Designing a minibinder for Armatimonas FMN reductase

The target is FMN reductase from Armatimonas, possibly a single domain of it: MRHVTLIATSLDTSSKSQLLARHAATLLAERGIAHTLLDLRDSPELAEPLKQATHVIFAVPIYNYDVNAAAKQVIEDHGDALEGKTVGFLCQAGGQRSYMSILSFANALMLDFRCWIVPRFVYATGNDFDGDTPGENIRHRVAELVDSLLKGTP

The starting binder: SKEEQRQELYKFFQFSLAMGIPDDEYEDLLMALQKAIHESDIEEGQRLVEQLKELAEEIAEAAAQ

This is the structural model for those sequences.
Amino acid sequence: MRHVTLIATSLDTSSKSQLLARHAATLLAERGIAHTLLDLRDSPELAEPLKQATHVIFAVPIYNYDVNAAAKQVIEDHGDALEGKTVGFLCQAGGQRSYMSILSFANALMLDFRCWIVPRFVYATGNDFDGDTPGENIRHRVAELVDSLLKGTP
Amino acid sequence: SKEEQRQELYKFFQFSLAMGIPDDEYEDLLMALQKAIHESDIEEGQRLVEQLKELAEEIAEAAAQ
């Protein structure tokens, strides 16, 4: 039984990576897929939603060419619960120079916890938003990620 | 060494992830490559890398038409 746990890892009150996570949750709801959206700003319990999940989406801000520290803390504290899950990424950054920055996080998930990395990810910058509204192009890329995530693992 | 060869397969996977080619067959081959990496099946992984390179060229050729 599929369950998608989405984790928005930004601790910033004006985070755009949460906007991407909310859009992905909308798409999952439209497809009738069971899901849980967790916002780290709310200090939620993570263990049970991760244990329940077959798929995980990390929605992360990119800071200093890497995911934010809170995202890394999740896999340090809960990596065993992530073992073997299928994982996708929704990234938001200030500019295009950081687009490779998710790869170290994907590496840890794949090699330490044998996660199945969805072989595409979303990378958004400020130009992909109209204020707090994700633009049509980034909404399409999120839909492609969700569809690839739901395609399953071998 | 076997571990060095496994790391080369993983480097190719990272490169392919960054390219983000939106093709279902390409994605299926990348999932198979992850399996080979997880299992340290170097021969299968190298075969899949060659298939991925060939498919990427075919996709690029088709897009240029």
């Amino acid at each position: 039984m599929r369950h998608v746990t989405l984790i928005a890892t930004s601790l910033d009150t004006s985070s755009k990576s949460q906007l991407l996570a909310r859009h992905a949750a909308t798409l999952l709801a439209e497809r009738g897929i069971a899901h849980t959206l967790l916002d780290l700003r709310d200090s939620p319990e993570l263990a049970e939603p991760l244990k329940q999940a077959t798929h995980v989406i990390f929605a992360v801000p990119i800071y200093n060419y890497d995911v934010n520290a809170a995202a890394k803390q999740v896999i340090e504290d809960h990596g065993d619960a992530l073992e073997g899950k299928t994982v996708g990424f929704l990234c938001q950054a200030g500019g295009q120079r950081s687009y490779m920055s998710i790869l170290s996080f994907a590496n840890a998930l794949m090699l330490d916890f044998r996660c199945w990395i969805v072989p595409r990810f979303v990378y958004a910058t400020g130009n992909d938003f109209d204020g707090d509204t994700p633009g049509e192009n980034i909404r399409h890329r999120v839909a492609e990620l969700v569809d690839s995530l739901l395609k399953g693992t071998p | 060494s076997k571990e060095e060869q496994r790391q080369e397969l993983y480097k190719f996977f990272q490169f392919s992830l960054a390219m983000g080619i939106p093709d279902d067959e390409y994605e299926d081959l990348l999932m198979a490559l992850q399996k080979a990496i997880h299992e340290s099946d170097i021969e299968e992984g190298q075969r899949l890398v060659e298939q991925l390179k060939e498919l990427a060229e075919e996709i690029a050729e088709a897009a240029a038409q």

All structures and outcomes here are model predictions, and none comes from an experiment.

Q: In the first round, could the binder swaps p.Gln34Glu and p.Lys35Leu tighten its hold on the target?

A: No, a far looser hold is predicted, and the start remains the current lead. On the binder's second helix, Gln34 hydrogen-bonds to the backbone of target Ile117, while Lys35 rests against target Trp116. Glutamate lacks glutamine's hydrogen-bond donor, which may matter, but the variant cannot be placed reliably.

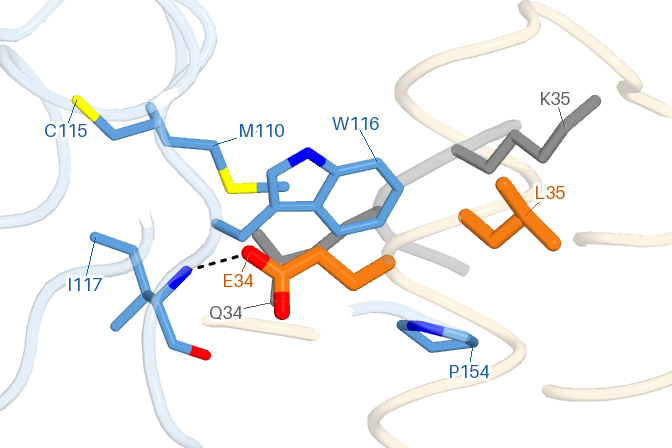
p.Gln34Glu and p.Lys35Leu near target Trp116 and Ile117, with old side chains gray, new ones orange and target residues blue. The close-ups each come from a single predicted structure, whose polar contacts are dashed; only those that persist from model to model count as bonds in the text.

Q: Are p.Leu17Trp and p.Gln34Arg together enhancing, neutral or detrimental for affinity?

A: Strongly detrimental, by prediction. Leu17, on the binder's first helix, nestles against target Leu103, Pro119 and Phe121. Both replacements are larger and might crowd the interface, though no trustworthy complex emerges to show it.

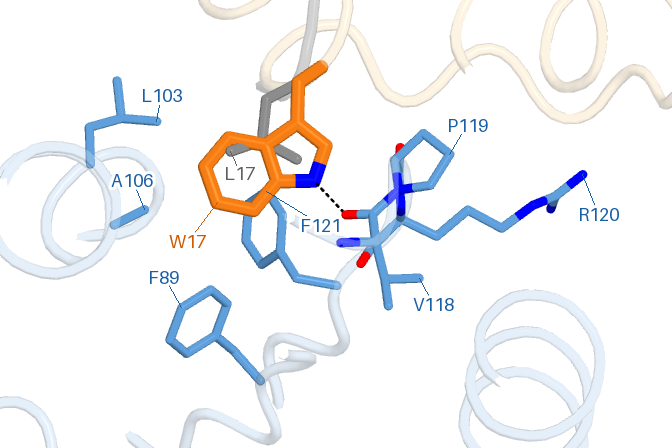
p.Leu17Trp beside target Leu103, Pro119 and Phe121.

Q: Is the pair p.Leu17Ile and p.Gln34Leu likely to harm binding?

A: Yes, severe harm is predicted, and the binder's placement is again uncertain. Isoleucine branches closer to the backbone, and leucine at 34 cannot supply the side-chain hydrogen bond to target Ile117. Either could be responsible.

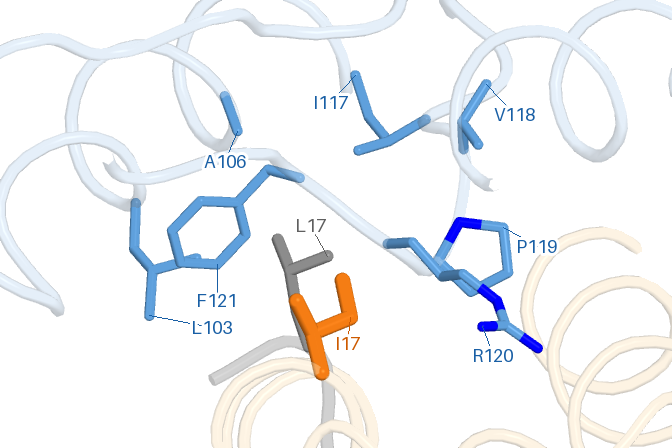
p.Leu17Ile beside target Leu103, Pro119 and Phe121.

Q: Do p.Phe13Ala, p.Leu17Phe and p.His38Lys bring stronger binding than the current lead?

A: No, predicted binding weakens greatly. Alanine removes the ring touching target Met110 and Ile117, phenylalanine enlarges position 17, and lysine puts positive charge where His38 meets target Arg114. Without a dependable structure, these remain possible explanations only.

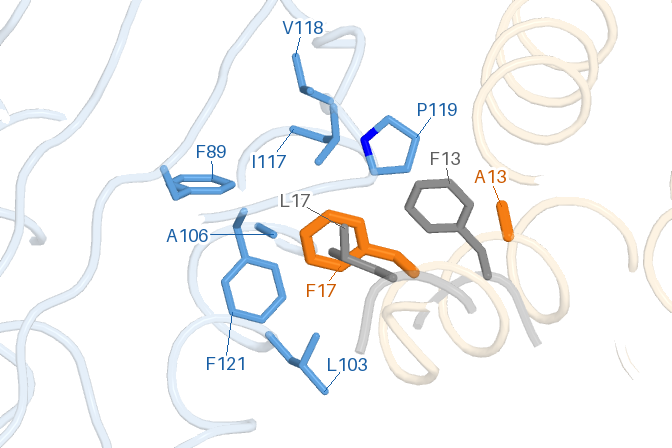
p.Leu17Phe and p.Phe13Ala near target Leu103, Ile117 and Pro119.

Q: Could p.His38Phe give a tighter hold?

A: Yes, a tighter hold is predicted, and this becomes the current lead. On the second helix, phenylalanine keeps histidine's contacts with target Met110, Arg114 and Trp116, and lies against target Cys115 instead of hydrogen-bonding to its backbone. A nonpolar ring apparently suits this largely greasy patch better.

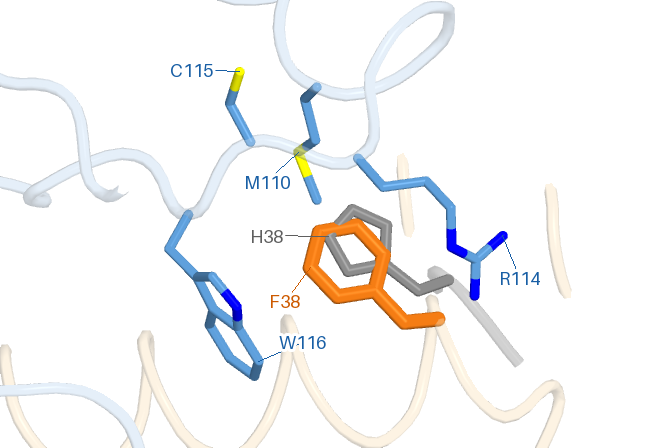
p.His38Phe among target Met110, Arg114, Cys115 and Trp116.

Q: How do p.Gln14Asn and p.Glu27Tyr together affect affinity?

A: They are computed to be strongly detrimental. The shorter Asn14, on the first helix, loses glutamine's hydrogen bond to target Asn107. On the second, Tyr27 hydrogen-bonds to the backbone of target Ser148 and Gly152 but forfeits the salt bridge with target Arg120. Binder Met31 also leaves target Thr153 and Pro154, so several losses may contribute.

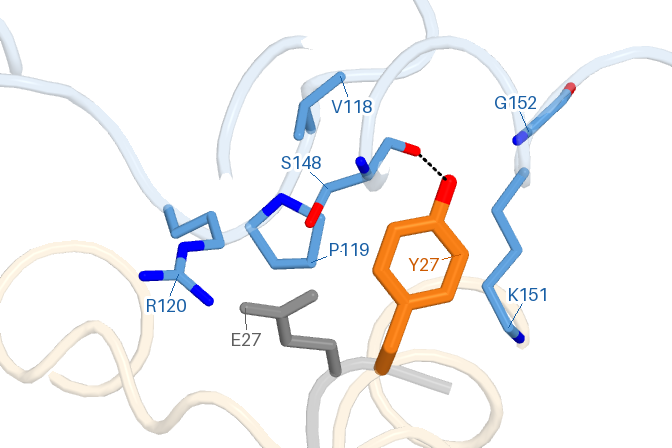
p.Glu27Tyr near target Arg120, Ser148 and Gly152.

Q: Are p.Tyr10Ile, p.Pro22Glu and p.Glu27Asp likely to harm binding?

A: No, a benefit is predicted, and all three enter the current lead. Ile10, on the first helix, keeps target Leu111 but releases Met110. Glu22, in the binder's loop, forms a salt bridge with target Arg141, although it nears the like-charged Glu144. Asp27 retains the bridge to target Arg120 while losing the hydrogen bond to Ser148. No single swap can be credited.

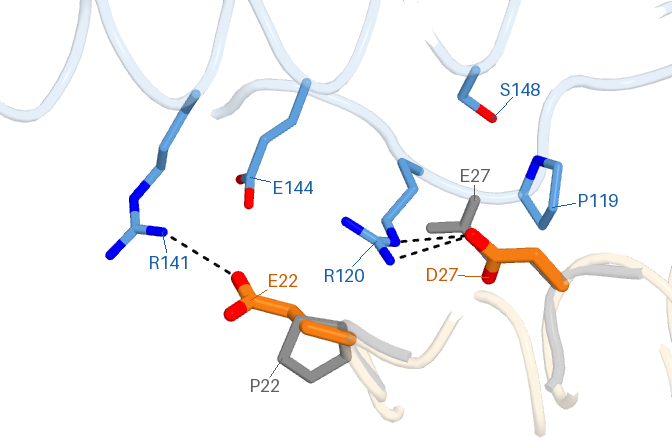
p.Glu27Asp and p.Pro22Glu near target Arg120, Arg141 and Glu144.

Q: Does p.Gln14Leu strengthen binding?

A: No, modelled binding weakens. Leucine touches target Ala106 and Asn107 but cannot hydrogen-bond to Asn107 as glutamine does. The added nonpolar contact seems too little to repay that loss.

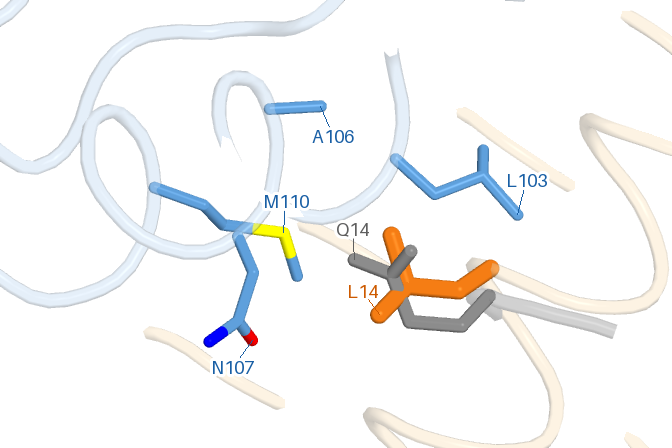
p.Gln14Leu beside target Ala106 and Asn107.

Q: Could p.Asp24Glu and p.Leu30Trp tighten the hold?

A: No, a much looser hold is expected. Both sit on the second helix. Position 24 switches its salt bridge from target Arg120 to Lys151, while Trp30 spreads beyond target Pro119 onto Ile117 and Val118. Backbone hydrogen bonds appear elsewhere, and binder Lys35 loses target Pro154. The contacts do not readily explain so large a drop.

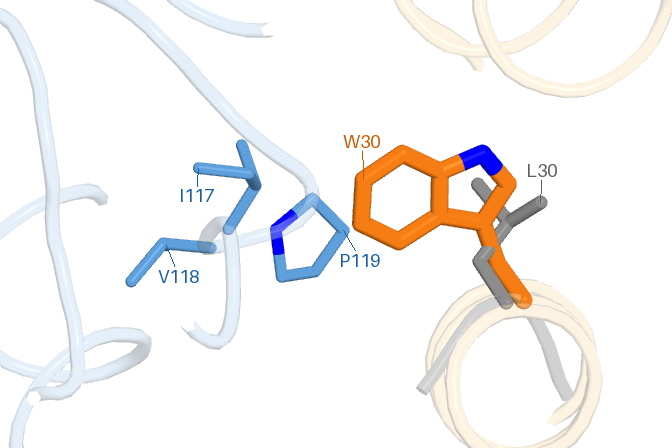
p.Leu30Trp against target Ile117, Val118 and Pro119.

Q: Are p.Met31Trp and p.Phe38Glu enhancing, neutral or detrimental?

A: Strongly detrimental, the prediction says. Trp31 finds new neighbors, including target Thr86 and Val118, but abandons Trp116, Thr153 and Pro154. Glu38 gains a salt bridge with target Arg114 and loses Met110, as does binder Gln34. The charge pair may be a poor trade for the original nonpolar fit.

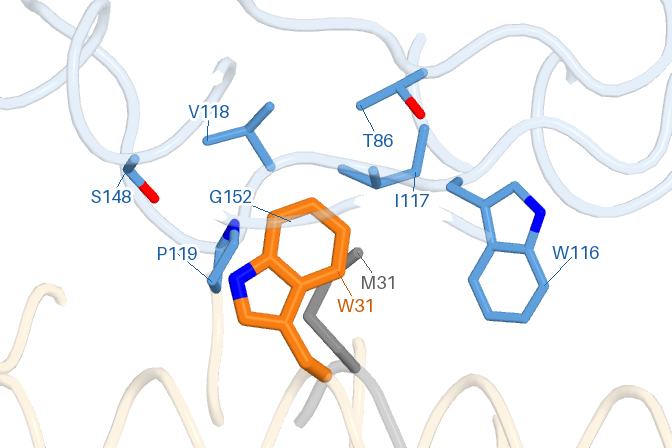
p.Met31Trp near target Thr86, Trp116 and Val118.

Q: Are p.Phe13Val, p.Gln14Val and p.Phe38Trp likely to be harmful?

A: No, they are predicted to be about neutral, and the current lead stays. Val13 loses target Ile117, which binder Leu17 picks up. Val14 touches target Leu103 and Asn107 without a hydrogen bond, and Trp38 preserves phenylalanine's contacts. Gains and losses may be cancelling.

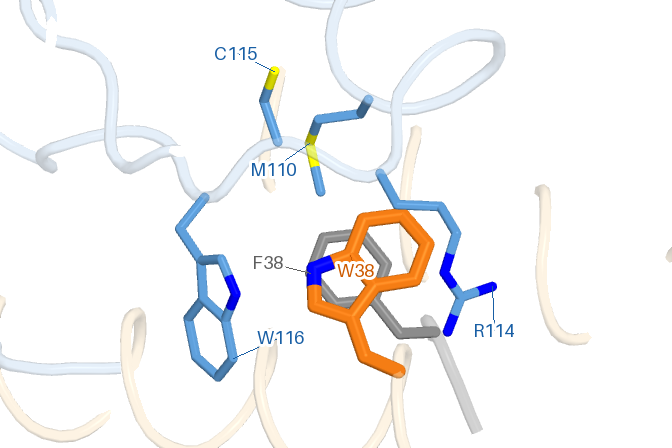
p.Phe38Trp among target Met110, Arg114 and Trp116.

Q: Do p.Gln14Phe and p.Glu22Pro bring stronger binding?

A: Yes, stronger binding is predicted, and both join the current lead. Phe14 gives up the hydrogen bond but spans target Ala106, Asn107 and Met110, the last of which leucine did not reach. Restoring Pro22 removes both the bridge to target Arg141 and the possible repulsion from Glu144. Binder Ala18 gains a backbone hydrogen bond to target Tyr99. Either swap could drive the gain.

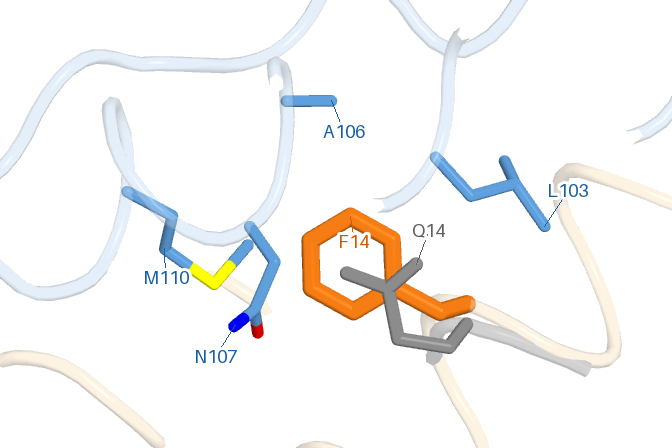
p.Gln14Phe beside target Ala106, Asn107 and Met110.

Q: Could p.Phe38Val give a tighter hold?

A: No, the computed hold is far looser. Valine only grazes target Met110 and Arg114 and misses Trp116, while binder Met31 loses target Thr153. Being nonpolar is apparently insufficient here without a ring's reach.

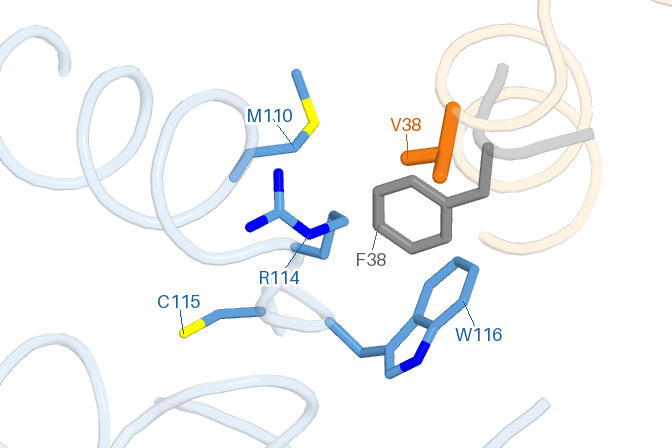
p.Phe38Val near target Met110, Arg114 and Trp116.

Q: How does p.Asp23Asn affect affinity?

A: It is predicted to be about neutral and is not kept. This binder loop position only brushes target Arg120 with either side chain, so its charge probably contributes little.

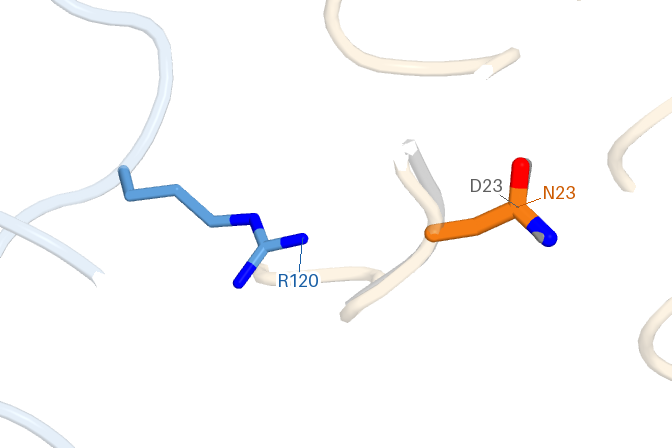
p.Asp23Asn near target Arg120.

Q: Are p.Phe14Tyr and p.Gln34Val likely to harm binding?

A: Yes, great harm is expected. Tyrosine adds a hydroxyl to the ring lying against target Ala106, Asn107 and Met110, and valine cannot make Gln34's hydrogen bond to target Ile117. The predicted arrangement is too uncertain to show which matters.

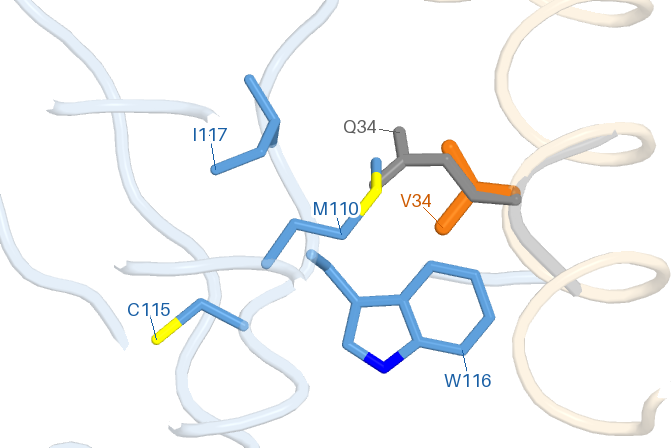
p.Gln34Val, laid onto the earlier design's pose, near target Met110, Trp116 and Ile117.

Q: Do p.Met31Ile and p.Lys35Tyr strengthen binding?

A: No, predicted binding weakens. Both still touch target Trp116, but Ile31 loses target Thr153 and Tyr35 loses Pro154. Binder Ile10 gains target Met110, and binder Glu39 pairs with target Arg114, seemingly without making up for the thinner coverage of the target's tail.

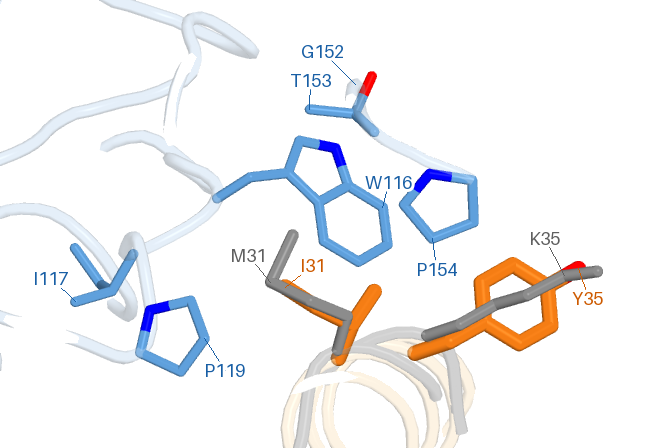
p.Met31Ile and p.Lys35Tyr near target Trp116, Thr153 and Pro154.

The best design overall comes from round twelve and carries p.Tyr10Ile, p.Gln14Phe, p.Glu27Asp and p.His38Phe. It is predicted to bind far better than the start, with a confidently modelled interface.

Its sequence: SKEEQRQELIKFFFFSLAMGIPDDEYDDLLMALQKAIFESDIEEGQRLVEQLKELAEEIAEAAAQ

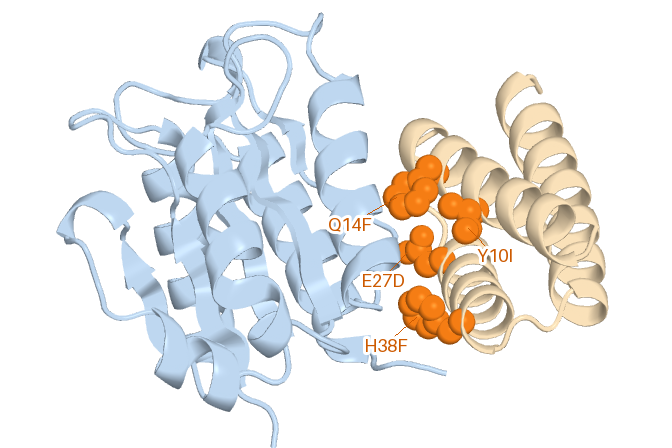
The whole final complex, with the target pale blue, the binder pale orange and side chains that differ from the start as orange spheres.

Q: What does this target want from a binder?

A: The predictions favor broad nonpolar coverage with charges alongside. On the binder's first helix, Ile10, Phe13, Phe14 and Leu17 cover the target surface around Leu103, Met110, Leu111 and Ile117. On the second, Leu30 meets target Pro119, and the flexible Met31 and Lys35 reach target Trp116 and Pro154. Position 38 favors an aromatic ring against target Met110, Arg114 and Trp116, the clearest lesson from single swaps. Binder Asp24 and Asp27 pair with target Arg120, and Asp28 with target Lys151.

The predictions also favor keeping binder Gln34, with its hydrogen bond to the target backbone, and Leu17. Every variant replacing either fares far worse, though always alongside other swaps. Avoid valine at 38 and leucine at 14, and be wary of charge at 38, tyrosine at 27 and tryptophan at 30 or 31, each seen only in combinations that fare poorly.